Client: The target is a methyltransferase domain-containing protein from Mycobacterium: MPRSTTTSGNSAVTRDGSAVEIYRRMPSLGEIEQVQSLLVPNSSVLDLGAGTGRVADALASLGHRVTAVDDSPDMLAQICKARAVAARIEDLRLAETFDAVLLMSNLVNYPNAQLRRAMLATVAHHLSPTGRAVIQWAPPSLLASRPAGWTKSLPANGVEVTLTVHSNSGGITTGEFTLAADGQLWRQSLVLQRVSVATIRDELMAAGLGLTTAAPDSTRWLQVTSLPAAVR

The starting nanobody, numbered sequentially along its chain, is: DVQLVESGGGLVQAGGSLRLSCAASGFTFSYYIKYWGRQAPGKGREWVSGISHDGRYTAYASSVKGRFTISRDNAKNTLYLQMNNLKPEDTALYYCARATFSFHDFDTYWGQGTQVTVSS

Folding the sequences together gives this model.
Amino acid sequence: MPRSTTTSGNSAVTRDGSAVEIYRRMPSLGEIEQVQSLLVPNSSVLDLGAGTGRVADALASLGHRVTAVDDSPDMLAQICKARAVAARIEDLRLAETFDAVLLMSNLVNYPNAQLRRAMLATVAHHLSPTGRAVIQWAPPSLLASRPAGWTKSLPANGVEVTLTVHSNSGGITTGEFTLAADGQLWRQSLVLQRVSVATIRDELMAAGLGLTTAAPDSTRWLQVTSLPAAVR
Amino acid sequence: DVQLVESGGGLVQAGGSLRLSCAASGFTFSYYIKYWGRQAPGKGREWVSGISHDGRYTAYASSVKGRFTISRDNAKNTLYLQMNNLKPEDTALYYCARATFSFHDFDTYWGQGTQVTVSS
């Protein structure tokens, strides 16, 4: 879902709200390692909301058969190794299932519960009976721990990255992510809905999916399986 | 399995120094940014210092800048925090963490912590 982004003080808006330049400059080795650790080697993988395909292409290079889905043709044009499919996540209905389905980029925290449920239905549709879905989310305790004015900066390989929370009320966190490099500044507005463990578990179950993560509020990585047909 | 094991805490008089260590295993150490955080009794966890993958870039909370120094040894899978000119307000449980970029935020895994107590 699009969020505002800023290049040289002005917003560069994409369909998913992410600036392409931010992704190109940020190191991703740890994130790719974390996703890879949750996958069976040489899996078929559906990456929902793939953007420029950094994760999808890396997984393809590691031997997975990856299909990368994004609704932005300009983003998909950056993909070199994965199979690119242009579609909105909520609309996608391929006639195939996958060993793994990824729903990344905190998409479940976007403040639109109907869209969240529709995306989970897409996950369920494409997950093989023995497959695993991996959902990246901002856990509710993490969002609750960041009041208005909270900020964090860290060094990152030749750039400075800053995250600032502007407000945190009514279960909605708003803020800004900035990247400063080469005399330029990129920024992106963030709007995240706090989704409780009970809510995400119930919405997964309604889609025919079971949450298997032991401590969901302690991780960004939800692991999910298909429920048996008698439960769906 | 990911492990971060902090050591080097203890009781020290105000004005003194301590060096904390964090031994890491179960992941590729050089792929991650590292942090130190701390939690004083009755308070939330606060960020103290961070260091980039290769050690070239560091950052510090204003309350510790100039007194604390973060470093890493990627060959030994070990993170360090040199704490000088310690003050009673530095009393806290100190945590090591690994971090990487995670969509407009940082994905962070925290160790169990080591206690630092600064007496006046």

Consultant: All structures and binding effects here are inferred by computation rather than measured.

Client: Binder residue F101, in CDR3, rests against the target's M26 and F177. Does the F101I variant enhance binding?

Consultant: Yes, it is predicted to enhance binding. I101 keeps both contacts and adds the target's V161, so a smaller, branched side chain may fit this hydrophobic patch better than a flat ring. This variant becomes the parent sequence, on which the next is built.

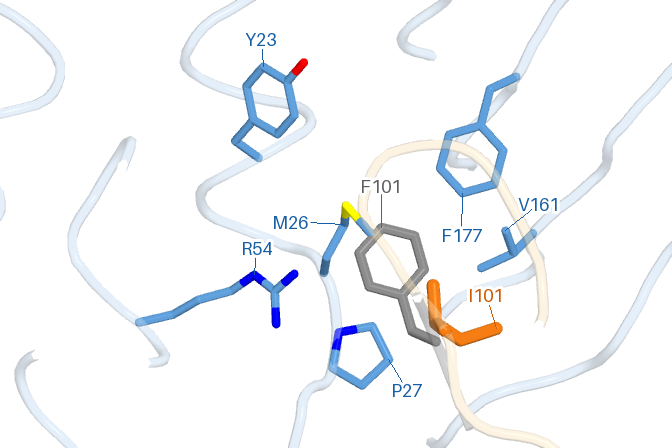
F101I, with the old side chain in gray, the new one in orange and target residues, including M26, V161 and F177, in blue. In every panel, a dashed line is a polar contact in that particular model; the description keeps to bonds found in a majority of the models.

Client: The binder's D105, also in CDR3, forms salt bridges with the target's R146 and R220 and touches L163. What's the likely effect of D105E?

Consultant: Likely a large loss in binding, so D105 stays. No reliable bound arrangement emerges. Glutamate keeps the charge, which suggests that its extra length is the problem, perhaps misplacing the carboxylate between the arginines.

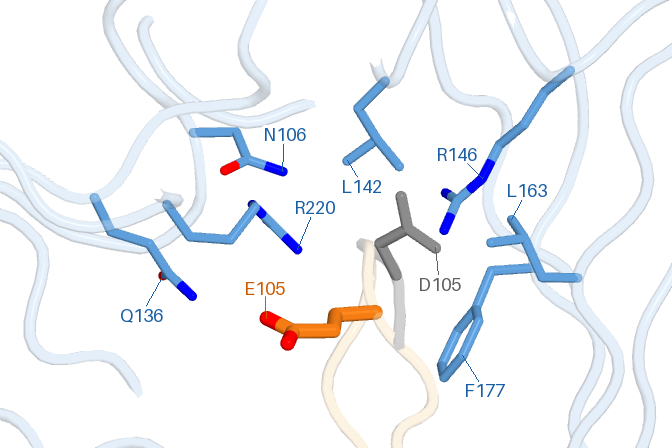
D105E amid target residues including R146, L163 and R220.

Client: Next door, the binder's H104 lies against the target's L190. Is the H104W variant worth pursuing for binding?

Consultant: No, it is predicted to bind far worse, and the parent sequence stands. The modelled complex is too uncertain to show new contacts, but tryptophan may be too bulky for this site.

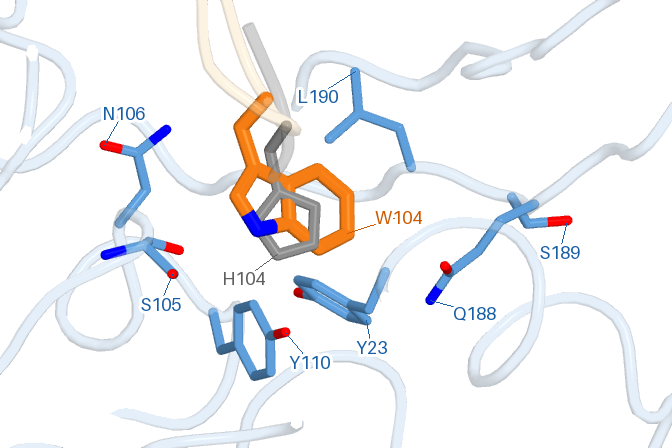
H104W with nearby target residues, including S105, N106, Q188 and L190.

Client: D107, in the binder's CDR3, hydrogen-bonds to the target's Q34 and W221 and leans on R220. Does the D107Q variant enhance binding?

Consultant: No, it sharply reduces predicted binding and is set aside. The binder can no longer be placed with confidence. Glutamine can still form hydrogen bonds, but it is longer and neutral, so a compact negative group near the target's R220 probably matters.

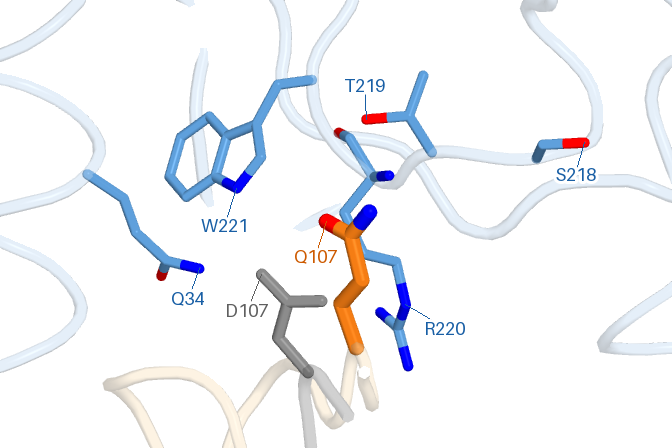
D107Q laid onto the parent sequence's pose, near target residues Q34, R220 and W221.

Client: The binder's I101 sits against the target's M26, V161 and F177. What's the likely effect of I101A?

Consultant: Likely a large loss in binding, with no dependable model of the complex, so I101 remains. Alanine presumably leaves the hydrophobic patch unfilled. Since isoleucine also outranks phenylalanine, the position seems to need the appropriate shape as well as enough bulk.

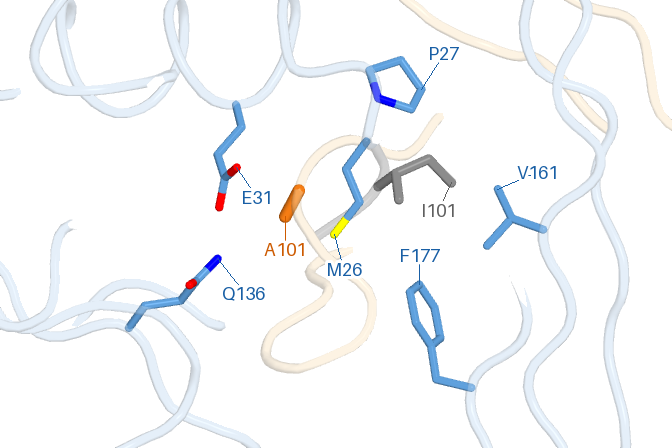
I101A laid onto the parent sequence's pose, near target residues M26, V161 and F177.

Client: In the same loop, the binder's F103 contacts the target's Y23 and S105. Is the F103M variant worth pursuing for binding?

Consultant: Yes, it is expected to bind better, and F103M joins the parent sequence. M103 keeps the contact with Y23 and loses the one with S105, so the contacts alone don't explain the gain. Flexible methionine may settle against the target's helix more easily than a rigid ring.

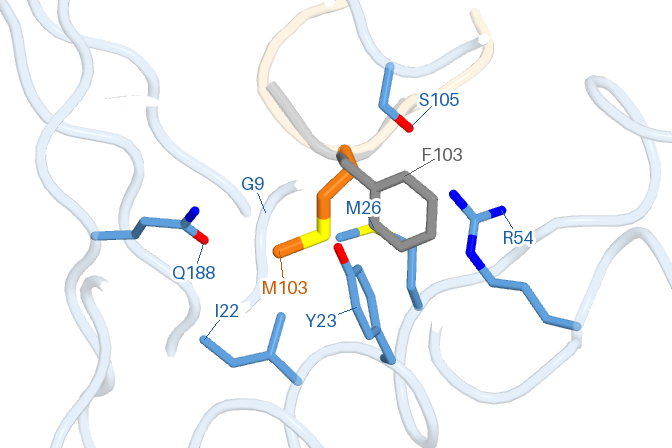
F103M beside target residues including I22, Y23, S105 and Q188.

Client: In the binder's CDR3, F106 touches the target's K152, L154, V161 and L163, and its backbone hydrogen-bonds to R220. The binder's T108 hydrogen-bonds to K152. Does the variant combining F106I and T108L enhance binding?

Consultant: Yes, it enhances predicted binding, and both replacements enter the parent sequence. I106 touches the target's K152 and L163, while L108 lies against K152 and L154. The two aliphatic side chains may share the job of covering these leucines and the lysine's hydrocarbon stem. Because they change together, neither can be credited alone.

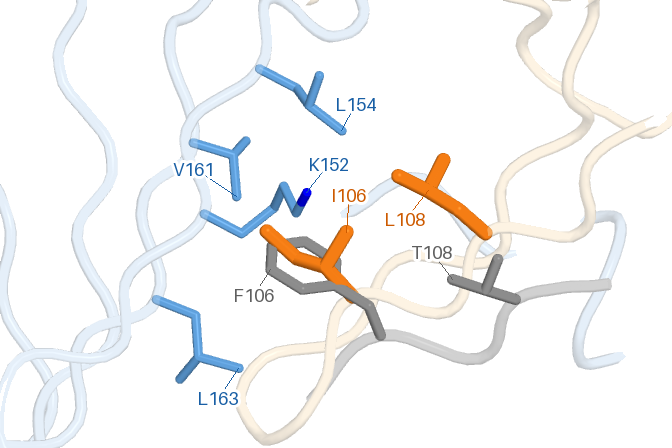
F106I and T108L with target residues K152, L154, V161 and L163.

Client: Over in CDR1, the binder's S30 only grazes the target's L29. What's the likely effect of S30W?

Consultant: Likely a large loss in binding, so S30 is kept. W30 finds no lasting partner on the target, and the neighboring binder residue Y31 loses its contact with L29 and its backbone hydrogen bond to the target's G30. The large ring may disturb how CDR1 sits while offering nothing in return.

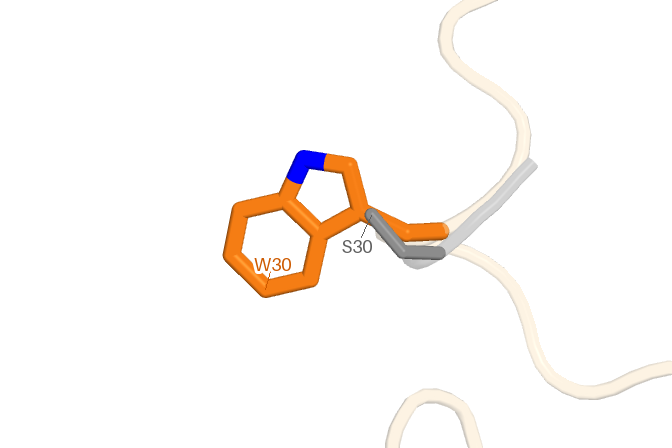
S30W, with no target residue close enough to be drawn.

Client: The binder's Y35, in CDR1, rests on the target's L154 and P155 and hydrogen-bonds to the backbone of P155. Is the Y35R variant worth pursuing for binding?

Consultant: No, its computed binding is far worse, and Y35 stays. There is no trustworthy pose to inspect. Arginine probably covers this nonpolar surface less well than an aromatic ring, and its charge would be costly to bury.

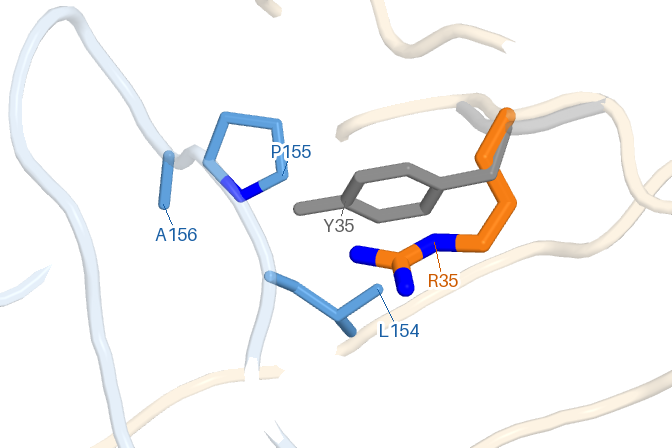
Y35R laid onto the parent sequence's pose, beside target residues L154, P155 and A156.

Client: Also in CDR1, the binder's Y32 lies on the target's G30 and hydrogen-bonds to that residue's backbone, as well as to E33 and Q34. Does the Y32F variant enhance binding?

Consultant: No, predicted binding is essentially unaltered, so the parent sequence keeps Y32. F32 lacks the hydrogen bonds but nestles against G30, E33 and Q34. The ring seems to supply most of the benefit, perhaps because the hydroxyl's bonds merely replace ones it would make with water.

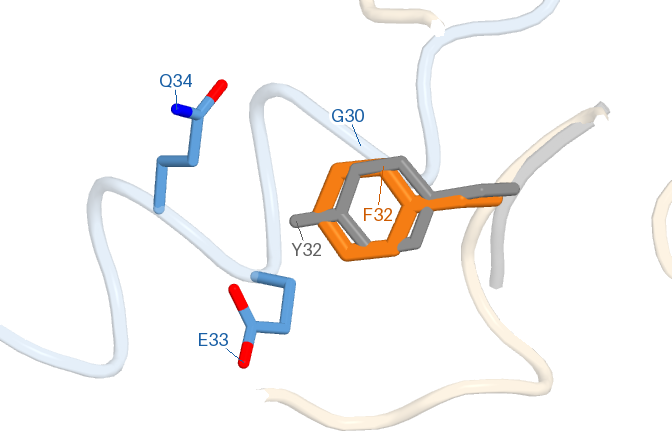
Y32F with target residues G30, E33 and Q34.

Client: R98, at the start of the binder's CDR3, has only marginal contact with the target's Q34. What's the likely effect of R98Y?

Consultant: Likely a large loss in binding, so R98 remains. Y98 likewise just brushes Q34, and its own contacts don't explain the drop. Elsewhere, the binder's Y31 and Y32 lose hydrogen bonds to the target's G30 and Q34, respectively, hinting that arginine helps hold the binding loops in place.

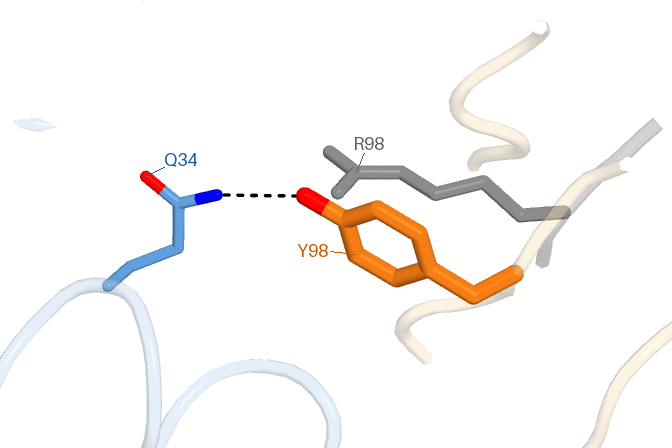
R98Y near target residue Q34.

Client: In the current parent sequence, the binder's H104 touches the target's S105 and N106 and hydrogen-bonds to N106. Is the H104F variant worth pursuing for binding?

Consultant: No, it is predicted to bind worse and is not carried forward. F104 touches the target's S105, Q188 and L190 but gives up the bond to N106. Taken with the tryptophan result, this suggests that a small, polar ring suits the site better than a larger, more hydrophobic one.

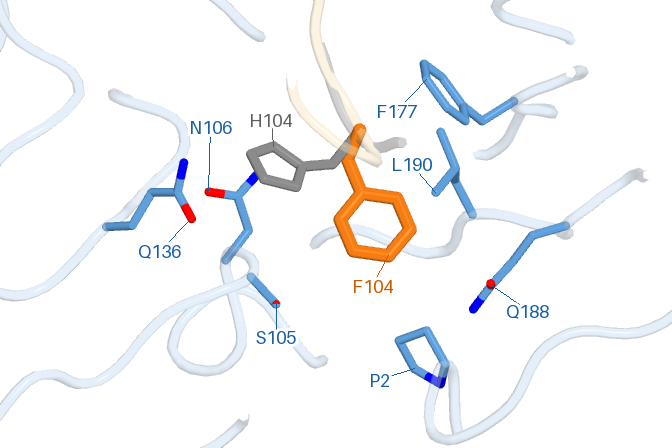
H104F among target residues including S105, N106, Q188 and L190.

Client: The binder's T28, in CDR1, hydrogen-bonds to the target's E33 through both backbone and side chain. Does the T28S variant enhance binding?

Consultant: No, modelled binding is about the same, and T28 stays. S28 still touches E33, though without those hydrogen bonds. They may contribute little, or new contacts elsewhere, such as the binder's Y31 against the target's I32, may compensate.

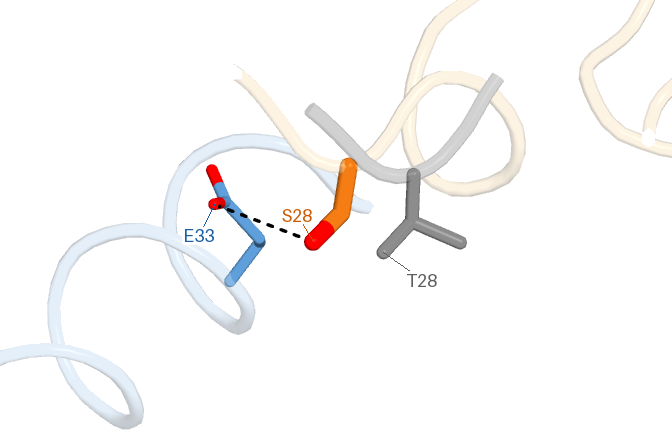
T28S beside target residue E33.

Client: The binder's D107 now lies against the target's R220 and forms a salt bridge with it. What's the likely effect of D107R?

Consultant: Likely a large loss in binding, so D107 is retained. R107 makes no stable contact with the target. Reversing the charge removes the salt bridge and probably repels R220. Since neutral glutamine also fares badly, the negative charge appears important.

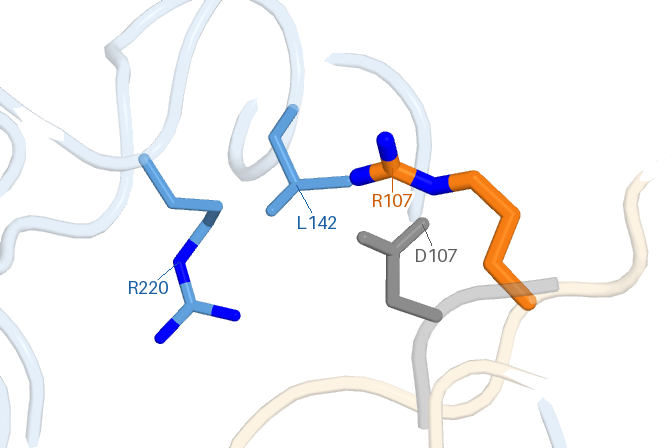
D107R with target residues L142 and R220.

Client: Which design ranks best overall?

Consultant: The one carrying F101I, F103M, F106I and T108L. It is predicted to bind far better than the starting nanobody, with a confidently modelled interface. Its sequence is: DVQLVESGGGLVQAGGSLRLSCAASGFTFSYYIKYWGRQAPGKGREWVSGISHDGRYTAYASSVKGRFTISRDNAKNTLYLQMNNLKPEDTALYYCARATISMHDIDLYWGQGTQVTVSS

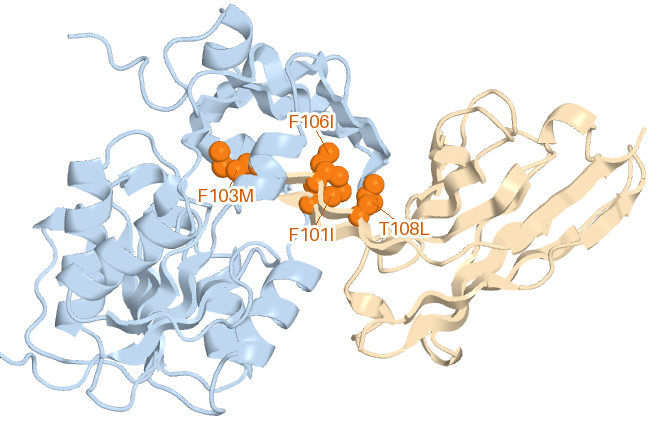
The whole final complex, with the target in pale blue, the binder in pale orange and side chains that differ from the start as orange spheres.

Client: What does this target want from a binder?

Consultant: The predictions favor a CDR3 that combines medium-sized hydrophobic side chains with well-placed polar ones. The binder's I101 covers the target's M26, P27, V161 and F177, and M103 meets I22, Y23, F177 and Q188 in the final model. I106 and L108, favored as a pair, cover the target's K152, L154 and L163. Aspartates at binder positions 105 and 107 engage the target's R220, with D105 also reaching R146, while H104 hydrogen-bonds to the target's N106.

In CDR1, the predictions favor aromatic rings: tyrosine or phenylalanine at position 32 against the target's G30, E33 and Q34, and tyrosine at 35 against L154 and P155. Binder position 28 accepts threonine or serine.

They argue against shrinking the binder's I101 to alanine, enlarging H104, lengthening D105, removing or reversing the charge of D107, and putting arginine at 35. They also disfavor tryptophan at 30 and tyrosine at 98, so a position that hardly meets the target is not necessarily free to change.